Substitutions in a nanobody against a phosphocholine cytidylyltransferase family protein

The surface covered by this nanobody was a mostly helical patch on a phosphocholine cytidylyltransferase family protein from Aestuariivirga. Alanines, leucines and a proline made much of it nonpolar, while charged side chains and exposed backbone offered hydrogen bonds. All structures and outcomes here were computed, and none came from an assay.

Target sequence: MAAGRGVRMGPRGQSIPKGFIEVGGRTLVSRSLSLLAAAGIRDVTIVTGHLAENYAGLAPVPGLAVATLHNPLFAEKGSFESLRVGLGAMGGPFLLLESDIIYEPRALATVLESGHDSVILTSGPTGAGDEVYVWADDHHGVARFRGMSKQRTTHPDAPFGELVGISKISAALAHSLSIHADEAKPDSDYESAVVRAAGDTRIACLRVDDLLWGEIDDEAMLARVEAHLWPRLVALG

Starting nanobody: QLQLVESGGGLVQAGGSMRLSCAASRNIAYATVGWHRQAPGKQRELVAKIFVRLTFYADSVKGRFTISRDNTKNTVYLQMNSLKVEDTAVYYCAADPIVEDREYWGQGTQVTVSS

Predicted complex (target, then binder):
Amino acid sequence: MAAGRGVRMGPRGQSIPKGFIEVGGRTLVSRSLSLLAAAGIRDVTIVTGHLAENYAGLAPVPGLAVATLHNPLFAEKGSFESLRVGLGAMGGPFLLLESDIIYEPRALATVLESGHDSVILTSGPTGAGDEVYVWADDHHGVARFRGMSKQRTTHPDAPFGELVGISKISAALAHSLSIHADEAKPDSDYESAVVRAAGDTRIACLRVDDLLWGEIDDEAMLARVEAHLWPRLVALG
Amino acid sequence: QLQLVESGGGLVQAGGSMRLSCAASRNIAYATVGWHRQAPGKQRELVAKIFVRLTFYADSVKGRFTISRDNTKNTVYLQMNSLKVEDTAVYYCAADPIVEDREYWGQGTQVTVSS
């Protein structure tokens, strides 16, 4: 999990981390913690920044140990600094999740079922307007990560998919990310760190074309999720 | 509301096999479904769990029990092989639909393993 800035939330979000946005009567972070527990994860570290004290009130999830780790530079640093703070507390392997997403359970199952040591999950086109595109090359039937960018024109070929924000991180990849974190500019973001680490470590990309998921960064995205995505998630059962 | 109905329990000799069924009243494809058991005088314990396609087993049954689901029938199964007397218990099906903050339980089915 990562700290959200919360600065793009309207009337309800002036002082609320993105992970505390509610859909269907539950916060995004509470829903993710329940799904992680159901998927067999026993330990979660939440890297906090903006309004870190809100995380002190999280309801316990049976079978899941939750710790928080504060990023004191959250206002001055990008999402990569939150990753770096988390990496300092953890070796690999681990599962990396964004705190501002909502997704169907298949997202976690797909990543966890993979036999590859490091995995980035992608979806088909979402039309969300704030997509992160992922490119990959075929290496003997495996889609190997090449790069990612918010700009579709960064590479001349079609993207492999759109980044969901759920990744499996091997010990080797965690080490490479730590090295690049120590050398990175303070304002680097999470995506930039992964692109640099891909020069050192092989990362598989997975695609689930019809994955139900969404990111919630502002009130417009929340409204779209509530109107269009949430009913479809409910229908899954 | 979600209703769960267990079936398939009964008496079996040690070394034998039995299959339990948990039929749900609605779609549970993405619910977490578990089999729990409670022997006389003991606490209820999780025996097996299925999350989408991921399966988890208690150490005491690993290799002998298999959980599976058939989403076309809204049913989850527990195949129990190489049964032991200590497997004697009431077996309960429980489902936790991901979109609800609520866990549903069946009424249980008795499994008795005789020596």

Numbering runs sequentially along each chain, without an antibody scheme. In the starting binder, CDR1 reached target Pro105 and Leu236. CDR2 spread across target Leu35 to Gly40 and Pro105 to Glu113, and CDR3 met target residues including Arg26, Arg31, Trp230 and Val234. Each variant was made from the incumbent, the best design up to that point, and compared with it.

In the modelled complex, the p.Val52Ala variant bound far less favorably than the incumbent. Binder Val52, in CDR2, had rested against target Pro105 and Ala109, whereas alanine only grazed Ala109. Hydrogen bonds to the backbone of target Leu236 and Ala37 also disappeared. Valine's methyl groups probably helped seat the loop on this nonpolar surface.

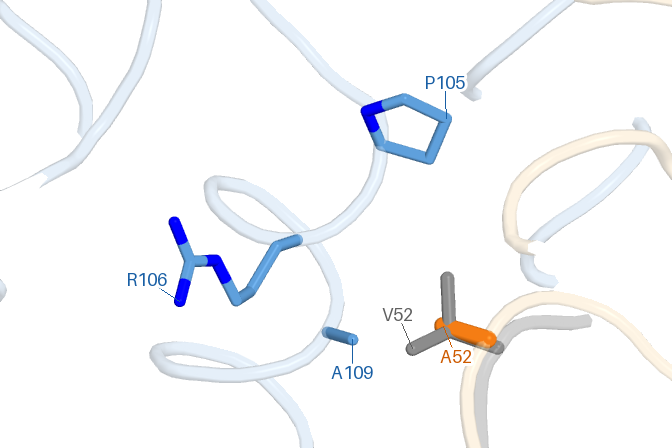
The p.Val52Ala substitution, with the old side chain gray, the new one orange, and target Pro105, Arg106 and Ala109 blue. Here and below, any dashes link polar atoms that lie close in one sampled model; a bond that most other predictions lack is treated as absent in the text.

For the p.Leu54Arg variant, predicted binding was far worse. Leucine in CDR2 had lain against target Ala109, Leu112 and Glu113, but the variant could not be placed reliably. Although arginine can pair with glutamate, putting a charge against the two nonpolar neighbors may have cost too much.

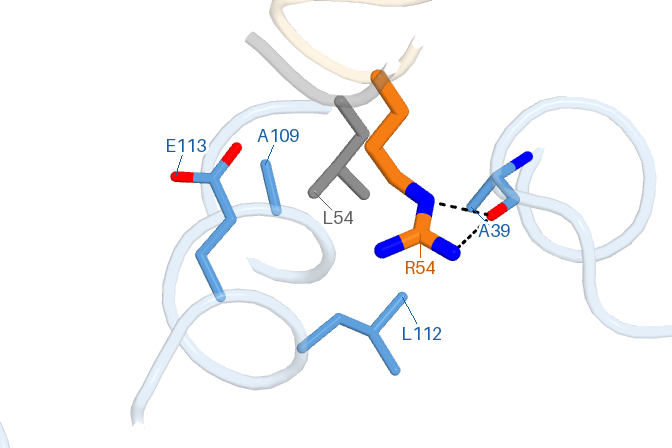
The p.Leu54Arg substitution beside target Ala39, Ala109, Leu112 and Glu113.

With p.Asn27Glu and p.Val52Ile, the prediction was much weaker binding. Binder Asn27, in CDR1, had hydrogen-bonded to the backbone of target Leu236, and no trustworthy arrangement emerged for the variant. Glutamate lacks asparagine's side-chain donor, and isoleucine might have crowded target Pro105 and Ala109, but either could have been responsible.

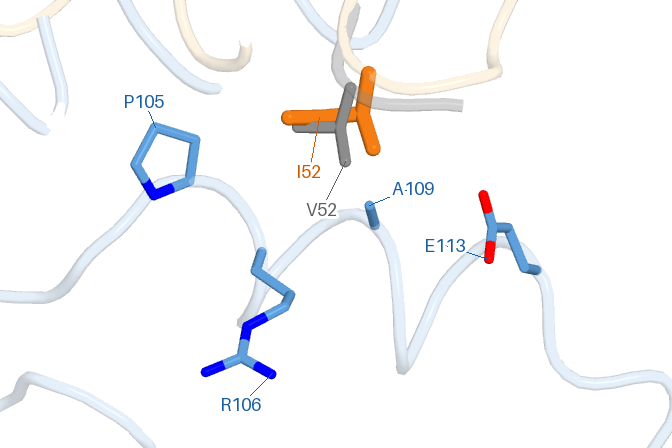
The p.Val52Ile substitution beside target Pro105, Arg106, Ala109 and Glu113.

Here p.Asn27Tyr with p.Lys49Val sharply lowered predicted binding. Both original residues had bonded to target backbone, Asn27 at Leu236 and the CDR2 residue Lys49 at Ala37 and Ala38. The new contacts were uncertain. Valine's side chain cannot hydrogen-bond and tyrosine has a very different reach, so both attachments may have failed.

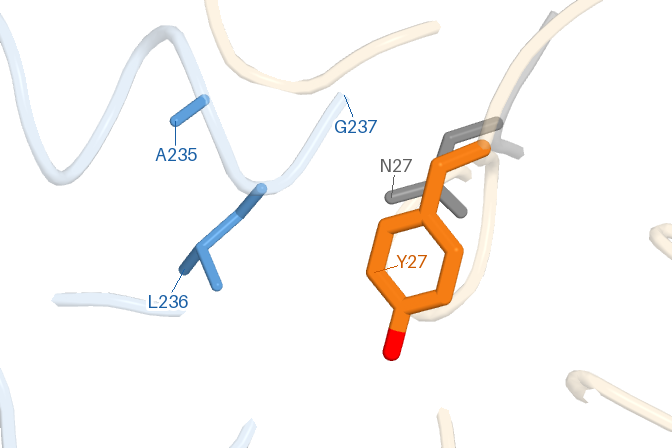
The p.Asn27Tyr substitution beside target Ala235, Leu236 and Gly237.

The p.Phe51Leu variant was predicted to come out level with the incumbent. At this CDR2 position, leucine kept the ring's contacts with target Ala38, Ala39 and Pro105 but fell short of Leu35. Binder Tyr30 gained hydrogen bonds to target Glu104 and Arg106, while those to target Leu236 and Ala38 were lost. An aromatic ring seemed dispensable, but the starting design remained the incumbent.

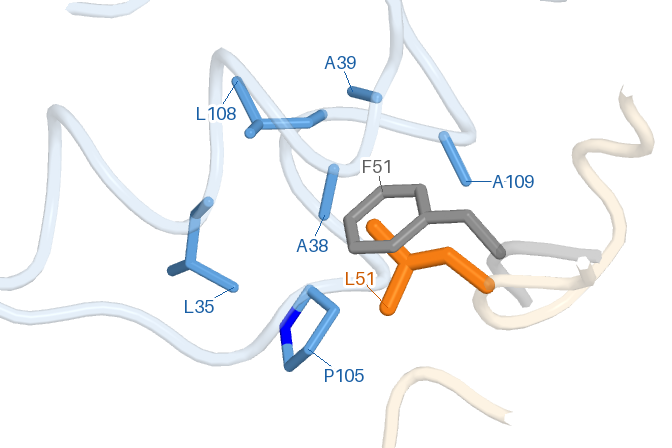
The p.Phe51Leu substitution among target Leu35, Ala38, Ala39 and Pro105.

For p.Tyr30Phe with p.Thr32Phe, the forecast was a large impairment. In CDR1, Tyr30 had leaned on target Pro105 and Leu236, and Thr32 on target Ala38. The variant's placement was unresolved. A large ring in threonine's space could have caused crowding, although the loss of tyrosine's hydroxyl was not examined separately.

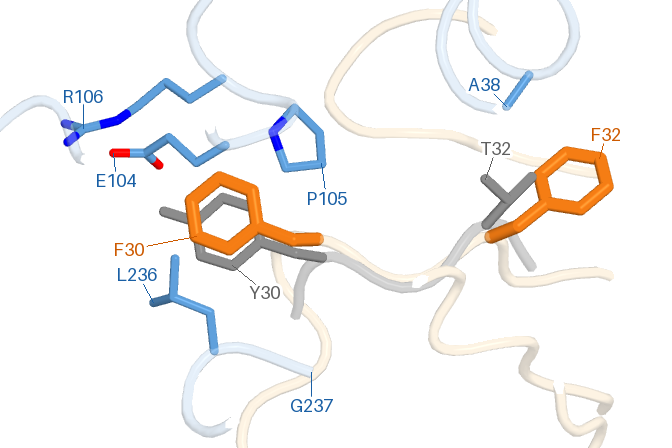
The p.Tyr30Phe and p.Thr32Phe substitutions with target Ala38, Glu104, Pro105 and Leu236.

In the modelled complex, the variant carrying p.Ala31Gln and p.Val52Trp bound far less favorably. Binder Ala31, in CDR1, had only brushed target Gly237, while binder Val52 sat directly on the helix bearing target Pro105 and Ala109. Both replacements added bulk and may not have fitted, but there was no dependable structure to show a clash.

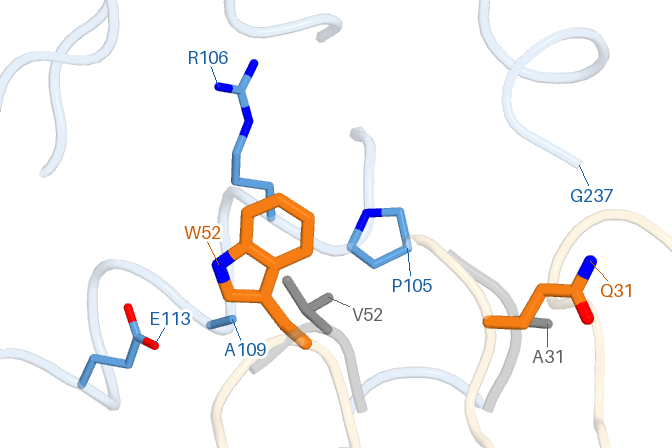
The p.Val52Trp and p.Ala31Gln substitutions with target Pro105, Ala109 and Gly237.

For the variant combining p.Leu54Trp and p.Val99Ala, predicted binding was far worse. Tryptophan enlarged the side chain facing target Ala109, Leu112 and Glu113, while alanine shortened the CDR3 residue that had met target Trp230 and Val234. The binder's position became uncertain, leaving crowding and lost nonpolar contact both plausible.

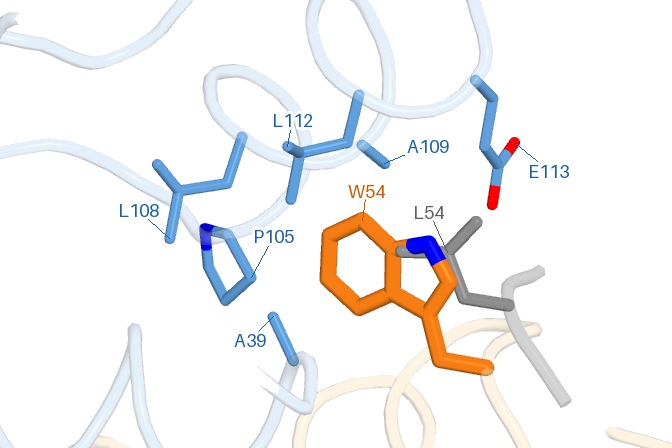
The p.Leu54Trp substitution beside target Ala39, Ala109, Leu112 and Glu113.

With p.Thr32Ala and p.Arg53Ser, the prediction was better binding, and both entered the incumbent. Alanine largely withdrew from target Ala38. In CDR2, serine replaced arginine's packing and salt bridge to target Glu113 with a hydrogen bond, and binder Leu54 gained contact with target Ala39. Exposed salt bridges often contribute little, and smaller side chains may have let the binder settle, though neither substitution could be credited alone.

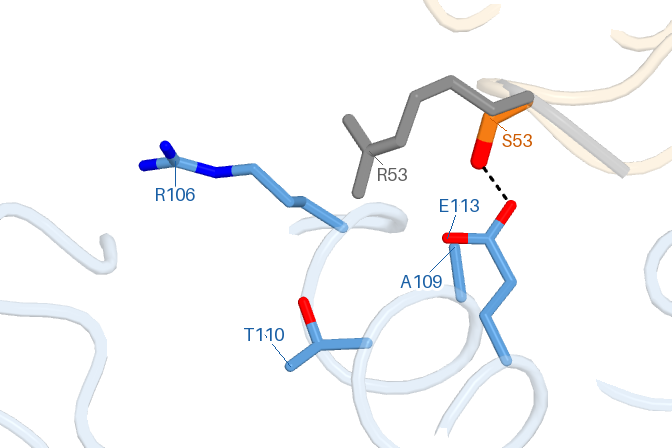
The p.Arg53Ser substitution beside target Arg106, Ala109, Thr110 and Glu113.

Here p.Ile98Asn raised predicted binding and was carried forward. In the incumbent, this CDR3 isoleucine had touched target Leu35 and bonded through its backbone to target Arg26. Asparagine instead lay against target Val234 and Gly237, hydrogen-bonding to the backbone of the former and pairing backbone to backbone with the latter. Its small amide appeared to suit the exposed polar groups at the target's C terminus.

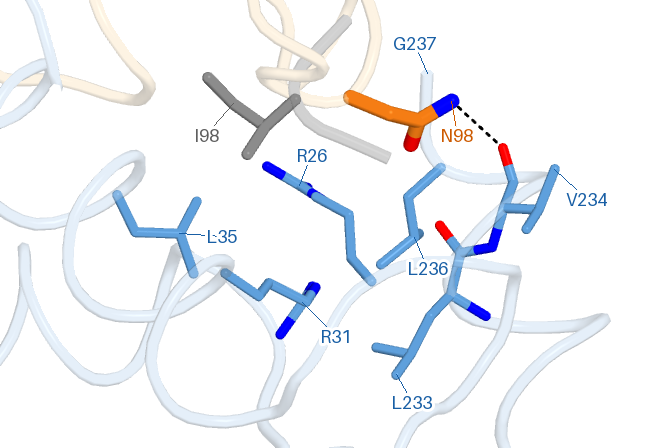
The p.Ile98Asn substitution among target Arg26, Arg31, Leu35, Val234 and Gly237.

The variant with p.Ile28Phe and p.Asp96Leu was predicted to come out ahead, and it became the incumbent. CDR1 position 28 only skimmed target Leu236 and Gly237 before and after, and CDR3 position 96 went from no stable contact to a faint one with target Ser34. These contacts did not explain the gain, which may have been indirect. Binder Phe51 reached target Leu35 and binder Asn98 bonded to target Arg31, although some hydrogen bonds were lost, including that from Asn98 to target Val234.

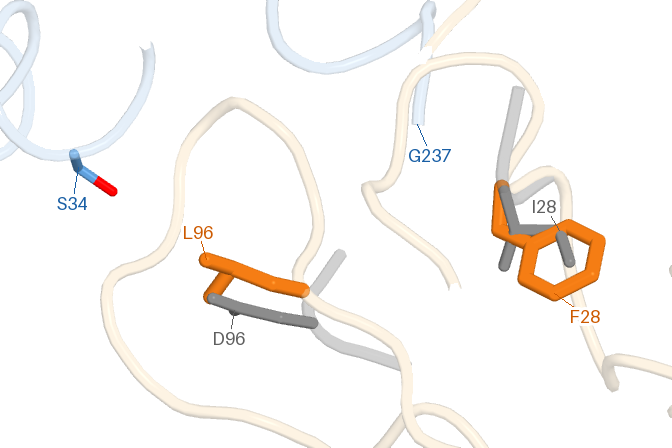
The p.Ile28Phe and p.Asp96Leu substitutions with target Ser34 and Gly237.

For p.Phe51Ile with p.Leu54Ile, the forecast was a large impairment. Binder position 51 lost target Leu35, and position 54 lost target Ala39 while gaining a backbone hydrogen bond to target Glu113. Binder Lys49 also released the backbone of target Ala37 and Ala38. Isoleucine branches close to the main chain, which at either position might have shifted CDR2.

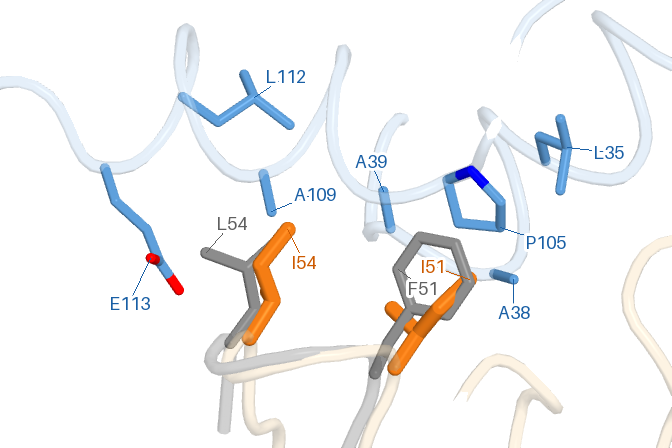
The p.Leu54Ile and p.Phe51Ile substitutions with target Leu35, Ala39, Pro105 and Glu113.

In the modelled complex, the variant carrying p.Pro97Val and p.Asn98Pro bound far less favorably. CDR3 position 97 stayed in marginal contact with target Gly237. Binder Asn98 had hydrogen-bonded to target Arg31, Leu233 and Gly237, whereas proline touched target Leu35 and bonded through its backbone to target Arg26. Proline has no hydrogen-bond donor, a plausible cause, though moving a proline along the loop could also have reshaped it.

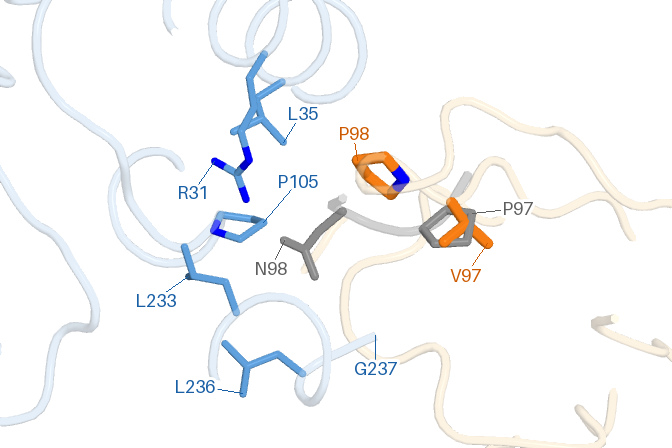
The p.Asn98Pro and p.Pro97Val substitutions with target Arg31, Leu35, Leu233 and Gly237.

For the p.Asn98Thr variant, predicted binding was worse. Threonine rested on target Leu35 and Pro105 and made a backbone bond to target Arg26, giving up asparagine's bonds to target Arg31, Leu233 and Gly237. Polarity alone seemed insufficient: an amide offers a donor and an acceptor on separate atoms, and reaches farther than threonine's hydroxyl.

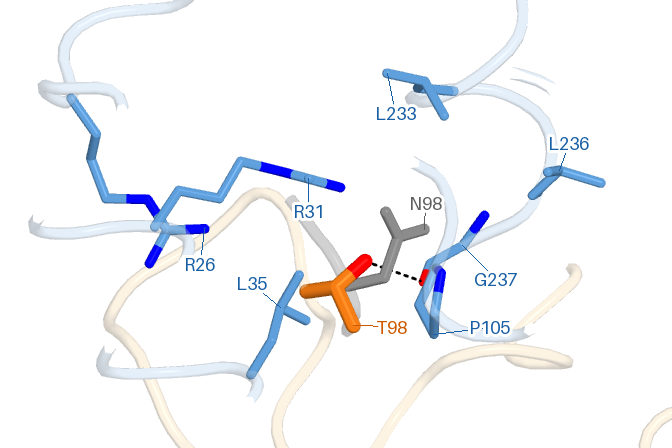
The p.Asn98Thr substitution among target Arg26, Arg31, Leu35, Pro105 and Gly237.

With p.Asn98Phe and p.Asp101Asn, the prediction was weaker binding. Phenylalanine nestled among target Arg31, Leu35, Pro105 and Leu233, but of asparagine's hydrogen bonds it kept only the one from its own backbone to Arg31. CDR3 position 101 still touched target Arg26, now without a complementary charge. Either polar loss could have outweighed the added packing.

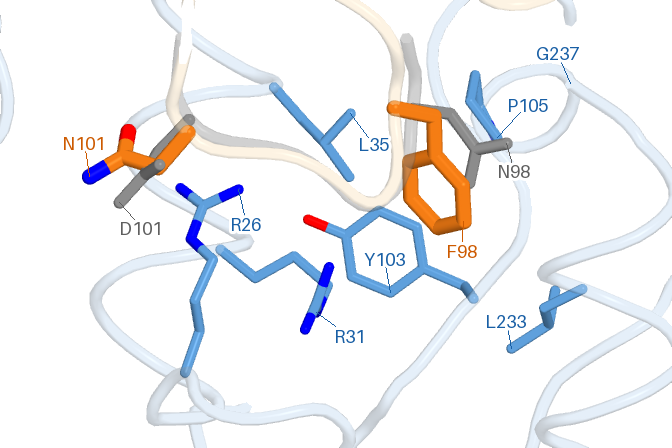
The p.Asn98Phe and p.Asp101Asn substitutions with target Arg26, Arg31, Leu35, Pro105 and Leu233.

Here p.Asn27Lys with p.Leu54Tyr kept predicted binding about steady, and neither was retained. Lysine gave up asparagine's bonds to the backbone of target Ala235 and Leu236. Tyrosine lost target Ala39 but still covered target Ala109, Leu112 and Glu113, adding a backbone bond to Glu113, and binder Phe51 gained target Leu108 and Ala109. Gains and losses may have cancelled, and position 54 could evidently accommodate a ring in this setting.

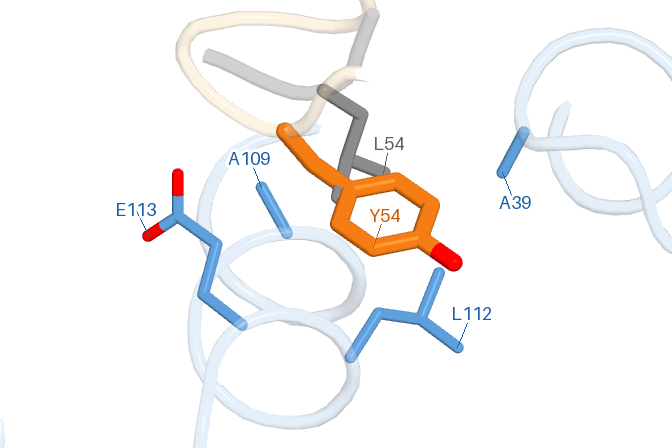
The p.Leu54Tyr substitution beside target Ala39, Ala109, Leu112 and Glu113.

The variant with p.Tyr30Gln and p.Val99Ile was predicted to come out behind the incumbent. Glutamine stayed against target Pro105 and Leu236 and bonded to target Glu104 and the Arg106 backbone, but lost tyrosine's packing against Arg106. Isoleucine met the same target residues as valine: Trp230, Leu233 and Val234. CDR2 contacts also shifted away from target Leu35, Ala37 and Ala39. The missing ring may have mattered, but so might the larger CDR3 side chain.

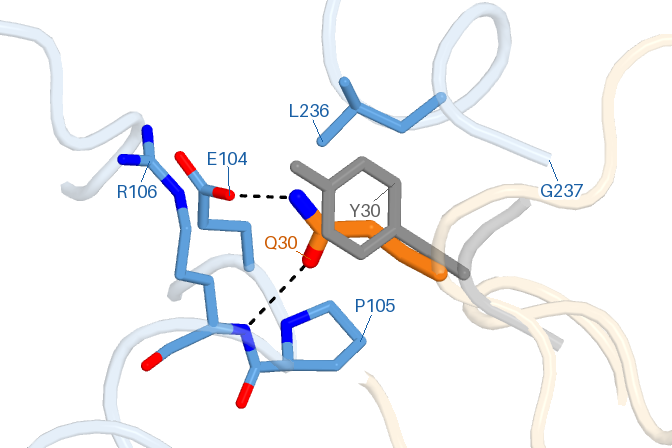
The p.Tyr30Gln substitution beside target Glu104, Pro105, Arg106 and Leu236.

The best design overall carried p.Ile28Phe, p.Thr32Ala, p.Arg53Ser, p.Asp96Leu and p.Ile98Asn. It was predicted to bind far better than the start, and its interface was modelled with confidence.

Its sequence: QLQLVESGGGLVQAGGSMRLSCAASRNFAYAAVGWHRQAPGKQRELVAKIFVSLTFYADSVKGRFTISRDNTKNTVYLQMNSLKVEDTAVYYCAALPNVEDREYWGQGTQVTVSS

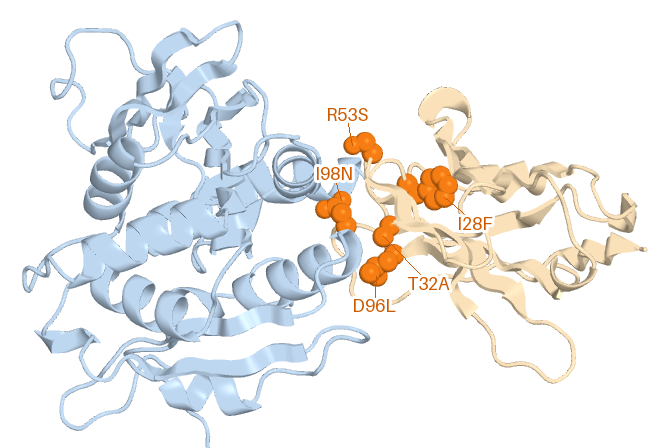
The whole final complex, with the target pale blue, the binder pale orange and side chains that differ from the start as orange spheres.

The predictions favored a binder with a nonpolar CDR2 face: phenylalanine or leucine at position 51, valine at 52 against target Pro105 and Ala109, and leucine, or perhaps tyrosine, at 54. Around it, binder Tyr30, Phe56, Val99 and Asp101 supplied packing, while binder Lys49 and Asn27 held target backbone, although none of these was varied alone. At binder position 98, the preference was for asparagine, whose hydrogen bonds linked target Arg31 with the C terminus. Small residues at binder positions 32 and 53 were favored as a pair, as were phenylalanine at 28 and leucine at 96.

The clearest things to avoid in the binder were alanine at 52, arginine at 54, and isoleucine or threonine at 98. Paired substitutions also cautioned, less decisively, against extra bulk at 32 or 52, isoleucines at 51 and 54, and replacing Tyr30 or Lys49. Overall, the models preferred well-fitted nonpolar side chains on the target's helices, with polar groups placed to meet its exposed backbone.